Side-chain substitutions in a minibinder against ribonuclease H

The starting design is a 67-residue, three-helix minibinder that lays its first helix against a ribonuclease H from Actinomycetota, an enzyme that cleaves the RNA strand of RNA/DNA hybrids. None of these binders has been made or tested, so all structures and binding effects are predictions.

Target sequence: MPDIGPAPLVVYTDGACQGNPGPGGWAWAIAPEGSVHGSGGEARTTNQRMEVQAVLEALRAHRHHPVGSITVVSDSTYVVNCFRDRWWVRWQQNGWKNSKKEPVANTDLWKPLIELVQQLQPGFRWVKGHSGDRMNDLVDRLAVEAAKGPFGPGPSTSSTSSTSGDPDQASLF

Starting binder: RRLSPAAAESFRRRYRRFRADLEEVFEAFQDAYPFPESMSEAERRRAFARRYPEYVEEQREFEREAQ

Structure prediction before any mutation:
Amino acid sequence: MPDIGPAPLVVYTDGACQGNPGPGGWAWAIAPEGSVHGSGGEARTTNQRMEVQAVLEALRAHRHHPVGSITVVSDSTYVVNCFRDRWWVRWQQNGWKNSKKEPVANTDLWKPLIELVQQLQPGFRWVKGHSGDRMNDLVDRLAVEAAKGPFGPGPSTSSTSSTSGDPDQASLF
Amino acid sequence: RRLSPAAAESFRRRYRRFRADLEEVFEAFQDAYPFPESMSEAERRRAFARRYPEYVEEQREFEREAQ
Repeated sequence: MPDIGPAPLVVYTDGACQGNPGPGGWAWAIAPEGSVHGSGGEARTTNQRMEVQAVLEALRAHRHHPVGSITVVSDSTYVVNCFRDRWWVRWQQNGWKNSKKEPVANTDLWKPLIELVQQLQPGFRWVKGHSGDRMNDLVDRLAVEAAKGPFGPGPSTSSTSSTSGDPDQASLF
Repeated sequence: RRLSPAAAESFRRRYRRFRADLEEVFEAFQDAYPFPESMSEAERRRAFARRYPEYVEEQREFEREAQ
């Protein structure tokens, strides 16, 4: 059995969206326990935006960790391939414009994410979604629940609603 | 046994979502890798599929479910 030194911080991320566009959610959780996690929702978004935002929020929450100490695990080939195949390097070189001179999609999320990736130098690993990985299943459930609201400053329900106040889920934010 | 109308509609919604997501990923890929102007869209899509075979497998899973 290999004797590996201190393991990096391993964070799972996932995004979900009810429609495209529609209500969506993002989540991250620290493996292997998942007891440390975060999530949030957006009233009108897309699946790919939530996948990117999940990683952005995960890195924001851990932005003071040592360089090279974080591994992000995602089932999003959109996110993982961007960093594995360095799509973002080409986007920067092209001024964030595609060959039609239009902005690259989701640039508003990619730019702050890439800044954190350059700062933290995280590793990226892909996991097949819906394949029985416990941590991926956890972040999927958290993102789906966040997609149900409430969202932002405008409440979707009154402050006395009991349906969105699960103490176990809320307390772990 | 025949699928319920609800199960059939659920499948169609999931498949439309998968196809829409695939188009977004393909566009991001094209934005990162400018293909020669002579390369047709079909050729670009084949290059994408060769590079990211996981989408081909997910498409096959949908096709098996539809049968």

On binder helix 1, Val25, Ala28, Phe29 and Ala32 cover an aromatic patch formed by target Tyr78, Trp87 and Trp91. Beside them, binder Glu24 rests against target Gln48, and binder Asp31 against target Asn98. Binder Tyr52 hydrogen-bonds to target Asp85 and Trp87, and binder Tyr55 to target Thr77. Salt bridges join binder Arg51 to target Asp85 and binder Glu61 to target Lys128.

All substitutions are in the binder. Each variant is built on and compared with the working design, meaning the best so far, which at first is the starting sequence.

1. The substitution p.Arg17Glu scores about level with the working design. Arg17, on helix 1, only grazes target Asn47, whereas glutamate lies against target Gly19 and hydrogen-bonds to its backbone. The backbone of binder Asp31 also gains a hydrogen bond to target Asn94. These contacts bring no net advantage, so arginine stays.

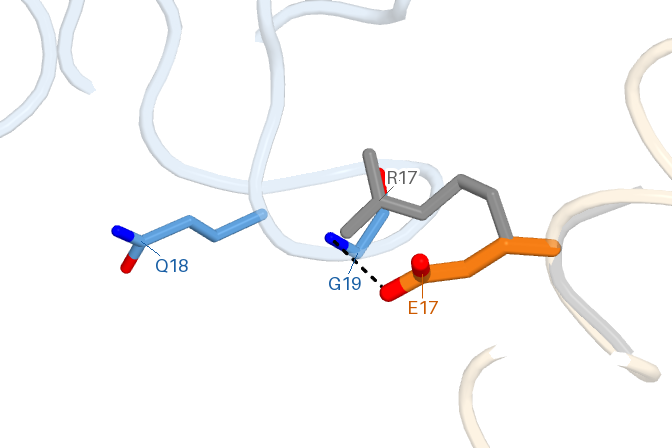
Close-up of p.Arg17Glu with the old binder laid onto the new pose, showing the old side chain in gray, the new one in orange, and target Gln18 and Gly19 in blue. The close-ups each come from a single predicted structure, whose polar contacts are dashed; the text follows the consensus of the predictions, so the two can differ.

2. One helical turn along, p.Asp21Gln is predicted to impair binding. Asp21 makes only glancing contact with target Asn47 and Gln48, yet with glutamine the binder cannot be placed reliably. The short side chain or its negative charge may matter, although such light contacts do not establish why. Asp21 is retained.

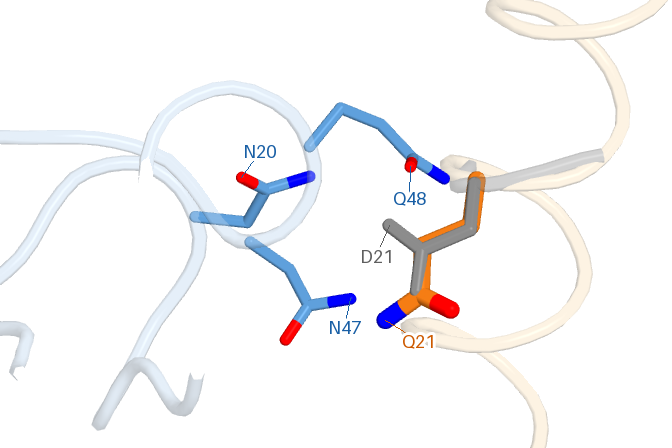
The p.Asp21Gln variant laid onto the earlier design's pose, with target Asn20, Asn47 and Gln48.

3. With p.Arg17Lys, the score is essentially unchanged. Lysine preserves the positive charge and brushes target Asn47 and Glu51, much as arginine brushes the former. Neither side chain is firmly engaged in this pose, and the working design stays as it is.

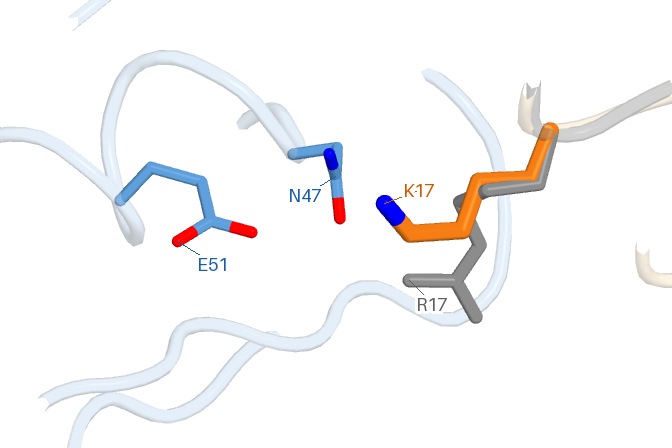
Close-up of p.Arg17Lys beside target Asn47 and Glu51, with the old binder laid onto the new pose.

4. The calculation disfavors p.Ala28Tyr. The methyl group of Ala28 sits on helix 1 against target Tyr78 and Trp87, and the tyrosine variant yields no trustworthy pose. An aromatic patch can look like an invitation to add a ring, but there is probably too little room for one here. Alanine stays.

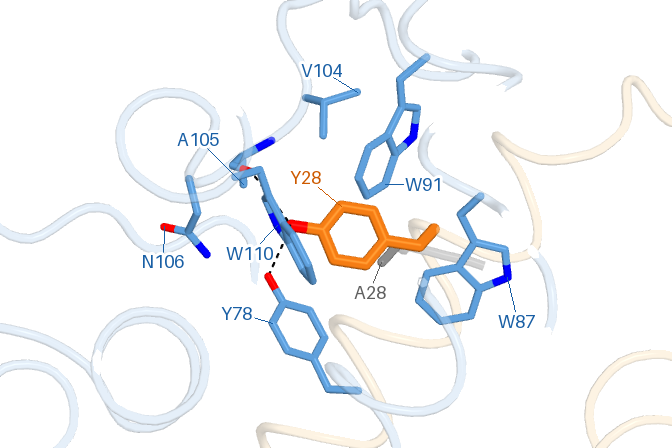
The p.Ala28Tyr site among target Tyr78, Trp87, Trp91 and their neighbors.

5. On helix 3, p.Glu58Arg scores far above the working design. Glu58 has no stable contact with the target, and arginine only skims target Thr77 and Trp126. Elsewhere, binder Arg17 settles against target Asn47, and the backbones of binder Ala28 and Asp31 gain hydrogen bonds to target Trp91 and Asn94, respectively. The light contacts of Arg58 hardly explain so large a gain. One plausible reason is electrostatic, since a positive charge replaces a negative one in the neighborhood of target Asp75. This variant becomes the working design.

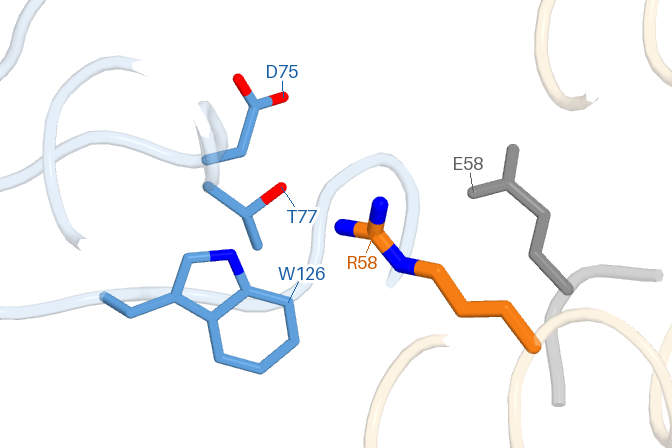
Close-up of p.Glu58Arg with target Asp75, Thr77 and Trp126.

6. Back on helix 1, p.Glu24Ala is predicted to be helpful. Glutamate touches and hydrogen-bonds to target Gln48; alanine gives up that bond but fits against both Gln48 and Tyr78 of the target. A methyl group may let the helix sit snugly without the cost of partly burying a charge. Binder Leu22, Phe26 and Arg45 also meet target Phe173, though contacts with the last residue of a probably flexible tail deserve caution. Binder Arg17 loses its packing against target Asn47, as does binder Tyr52 against target Asn81 and Trp87. Ala24 is carried forward.

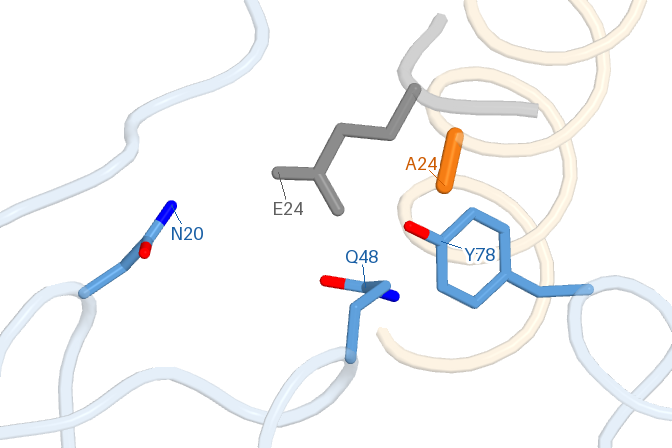
The p.Glu24Ala site with target Asn20, Gln48 and Tyr78.

7. The variant p.Ala28Leu is far inferior by the score. Leucine meets the same target rings as alanine, Tyr78, Trp87 and Trp91, but the backbone hydrogen bond to Trp91 disappears. Binder Asp31 trades target Asn94 and Val104 for Ser99, and binder Tyr52 loses its hydrogen bond to target Trp87. As with tyrosine at this position, extra bulk seems to prevent a close fit, so Ala28 remains.

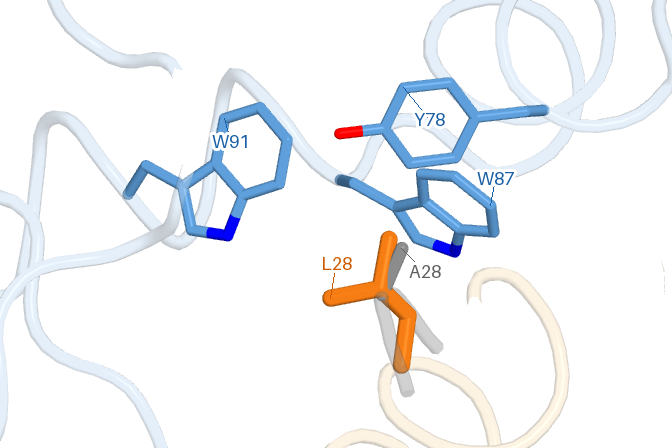
Close-up of p.Ala28Leu against target Tyr78, Trp87 and Trp91.

8. Together, p.Glu9Ala and p.Arg17Lys are predicted to improve binding. Position 9, early in helix 1, has no lasting target contact with either side chain. In the working design, Arg17 by now forms salt bridges with target Asp14, Glu51, Asp75 and Asp140 and hydrogen-bonds to the backbone of target Gly15. Lysine keeps all of these except the bridge to Asp140, which passes to binder Arg13. The backbone of binder Ala20 also gains a hydrogen bond to target Gln48. Two basic residues may serve this acidic cluster better than one, but this variant alone cannot divide the credit between its substitutions. Both enter the working design.

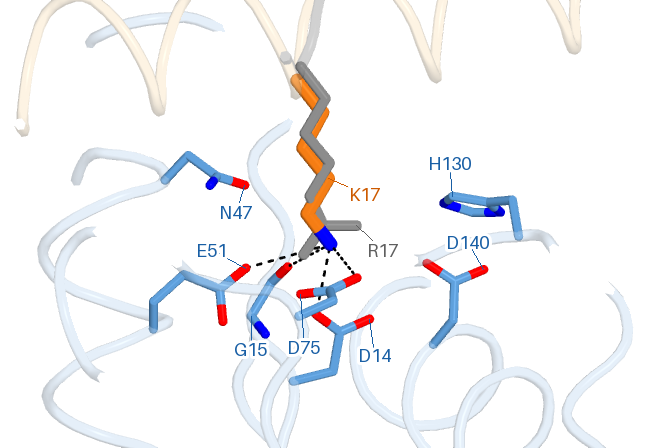
Close-up of p.Arg17Lys with target residues including Asp14, Gly15, Glu51, Asp75 and Asp140.

9. A large drop in score follows p.Ala24Val. Alanine is tucked against target Gln48 and Tyr78, while valine leaves the binder without a dependable pose. Valine branches right next to the backbone and is a poorer helix former, so crowding, a less stable helix or both could be responsible. Ala24 is kept.

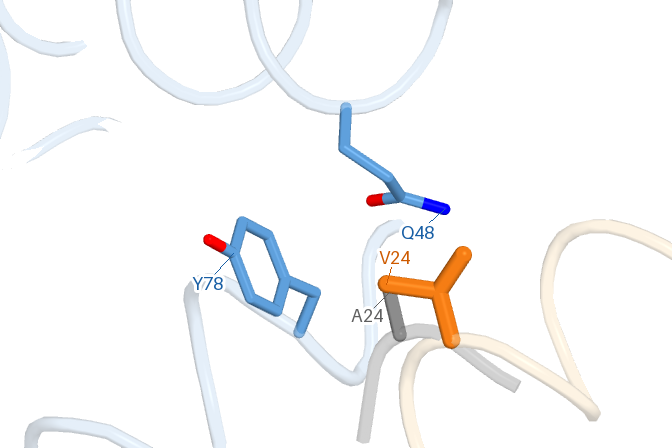
The p.Ala24Val site beside target Gln48 and Tyr78.

10. The pair p.Arg14Met and p.Lys17Met, both on helix 1, scores below the working design. Binder Arg14 leans on target His130, whereas Met14 finds no consistent partner. Met17 touches target Asn47 in place of lysine's salt bridges to target Asp14, Glu51 and Asp75. The pose shifts, bringing binder Tyr33 to target Asp85 and Trp87 while binder Arg13 loses target Asp140. Methionine offers length without charge, which likely suits the acidic cluster poorly, though the two effects are not separated. Neither substitution is adopted.

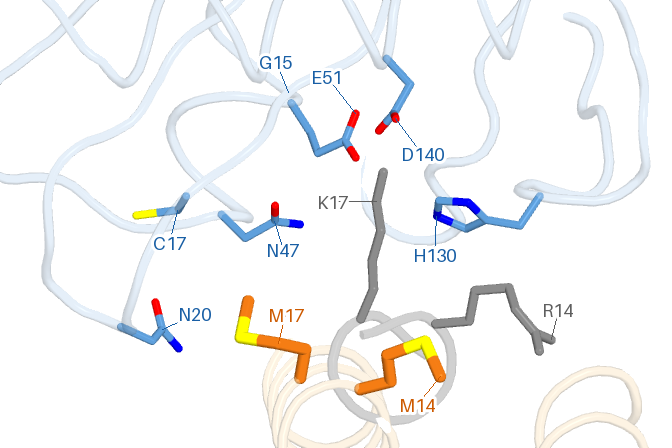
Close-up of p.Arg14Met and p.Lys17Met with target residues including Asn47, Glu51, His130 and Asp140.

11. Combining p.Ala24His with p.Asp31Lys is predicted to be very harmful. In the working design, Ala24 abuts target Gln48 and Tyr78, while Asp31, two turns along, contacts target Asn98 and Val104 and bonds through its backbone to target Asn94. The variant gives no reliable pose to compare. Histidine may be too large for position 24, but the charge reversal at 31 could also contribute. Both are set aside.

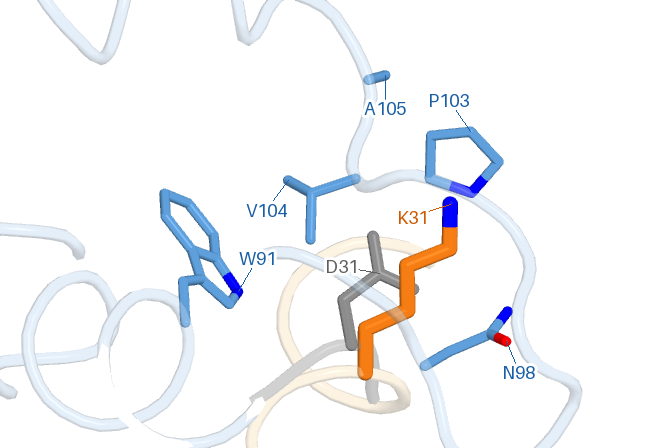
The p.Asp31Lys site with target Trp91, Asn98, Pro103, Val104 and Ala105.

12. The variant carrying p.Asp21Pro and p.Tyr52Leu is strongly disfavored by the calculation. Binder Asp21 now hydrogen-bonds to the side chain of target Thr77 and the backbone of target Thr77 and Tyr78. Tyr52, in a binder loop, bonds to target Asp85 and Trp87. Neither replacement side chain can make such bonds, and proline tends to disrupt a helix, so either could explain why no convincing pose emerges. The working design is unchanged.

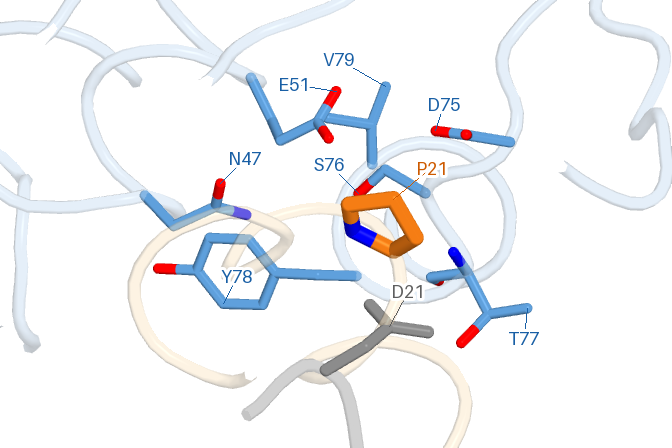
Close-up of p.Asp21Pro with the variant laid onto the earlier design's pose, showing target Ser76, Thr77, Tyr78 and nearby residues.

13. The reversion p.Arg58Glu is inferior by the score. Arginine's faint contact with target Thr77 and Trp126 goes, and glutamate makes no steady contact in its place. Binder Asp21 also stops packing against target Thr77, although binder Tyr52 regains target Asn81. This agrees with variant 5 and again suggests an effect of charge more than of direct contact. Arg58 stays.

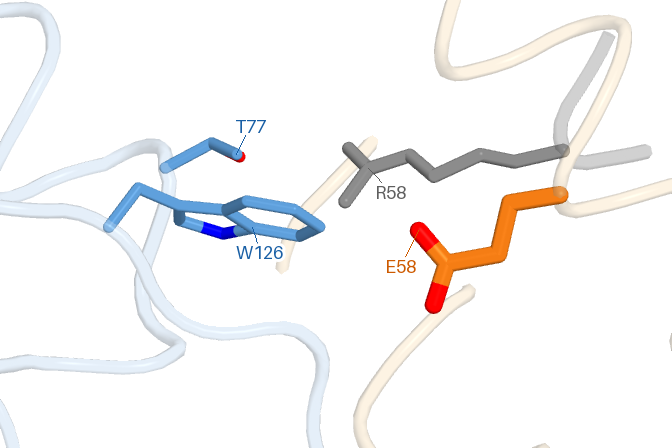
The p.Arg58Glu site with target Thr77 and Trp126.

14. At the end of helix 1, p.Ala32Leu is predicted to impair binding. Both side chains lie against target Trp87 and Arg90, but with leucine the backbone hydrogen bond to Arg90 is lost. Binder Ala28 also loses its hold on target Tyr78 and Trp91, while binder Asp31 picks up target Ser99. The larger residue probably props the helix away from the aromatic patch, and alanine is retained.

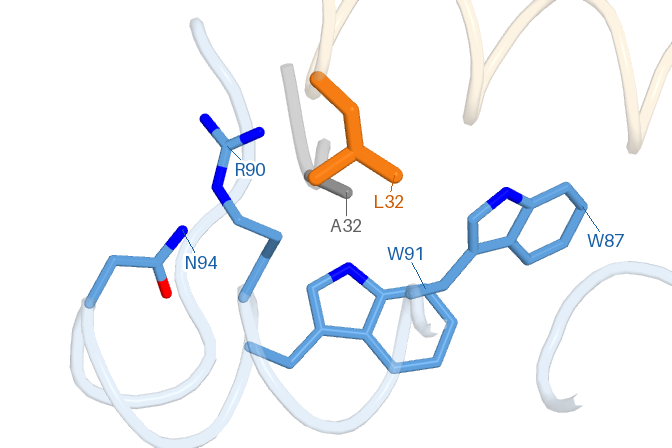
Close-up of p.Ala32Leu with target Trp87, Arg90, Trp91 and Asn94.

15. With p.Lys17Phe, the binder scores below the working design. The ring rests on target Cys17, Gly19 and Asn20, and lysine's salt bridges and its bond to target Gly15 are gone. The pose moves, and binder Arg13, Arg14 and Ala20 lose target Asp140, His130 and Gln48, respectively. Nonpolar packing apparently cannot stand in for charge pairing here, so Lys17 remains.

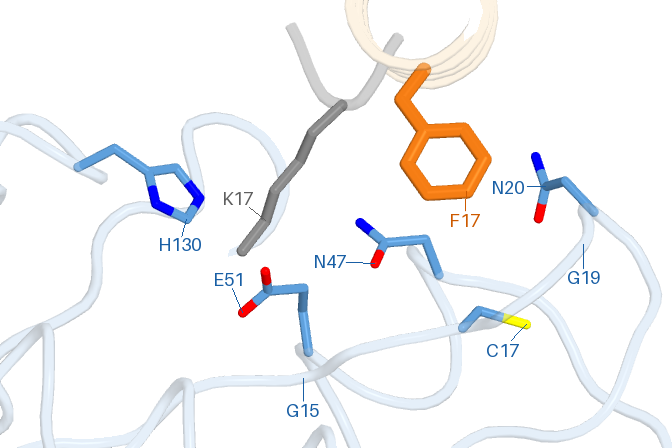
The p.Lys17Phe site with target residues including Gly15, Cys17, Gly19, Asn20 and Glu51.

16. The substitution p.Lys17Arg is disfavored by the calculation. Arginine keeps the bridges to target Asp14, Glu51 and Asp75 and also reaches target Asp140 and Asn47, but lacks the bond to target Gly15. Meanwhile binder Arg13 loses target Asp140, and binder Asp21 loses its packing against target Thr77 and its bond to that residue's backbone. The broader guanidinium group may gain partners at its neighbors' expense. Lysine is kept, and its advantage seems to depend on context, since the two are about level in variant 3, where neither forms these bridges.

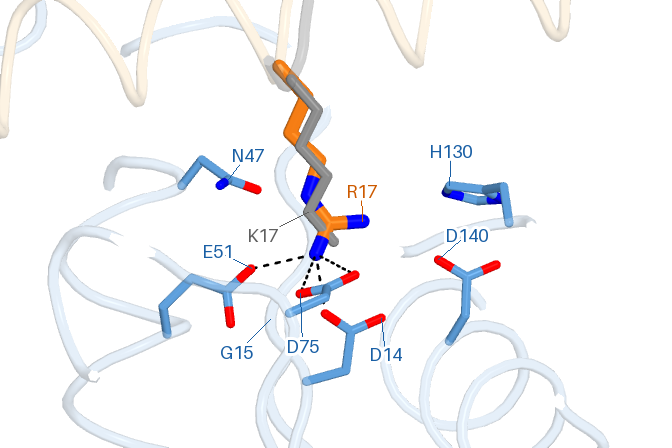
Close-up of p.Lys17Arg with target residues including Asp14, Asn47, Glu51, Asp75 and Asp140.

The best design overall is variant 8, which carries p.Glu9Ala, p.Arg17Lys, p.Glu24Ala and p.Glu58Arg. It scores far above the start, and its interface is predicted with confidence.

Final binder: RRLSPAAAASFRRRYRKFRADLEAVFEAFQDAYPFPESMSEAERRRAFARRYPEYVERQREFEREAQ

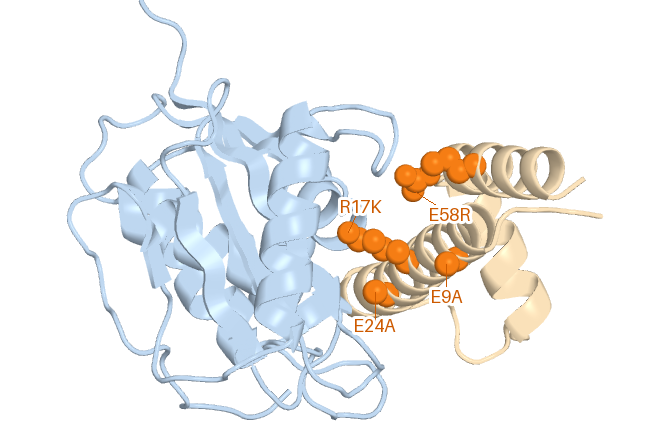
The whole final complex, with the target in pale blue, the binder in pale orange and the side chains that differ from the start as orange spheres.

Against this target, the predictions favor a helix that brings positive charge to the acidic cluster and small side chains to the aromatic patch. In the final setting, lysine is preferred at binder position 17, where it pairs with target Asp14, Glu51 and Asp75, leaving target Asp140 to binder Arg13 while binder Arg14 rests on target His130. Arginine is favored over glutamate at binder position 58 despite little direct contact. Binder Ala9 has no demonstrated benefit of its own.

Alanine is the favored residue among those tried at binder positions 24, 28 and 32, which join Val25 and Phe29 in covering the target's Tyr78, Trp87 and Trp91. Polar contacts surround that patch in the model: binder Asp21 with target Thr77 and Tyr78, binder Asp31 with target Asn94, binder Arg51 and Tyr52 with target Asp85, binder Tyr55 with target Thr77 and Asn81, and binder Glu61 with target Lys128. Of these, only Asp21 is probed on its own. The predictions argue against enlarging the three interface alanines, replacing Asp21, removing the charge of Lys17 or returning glutamate to position 58.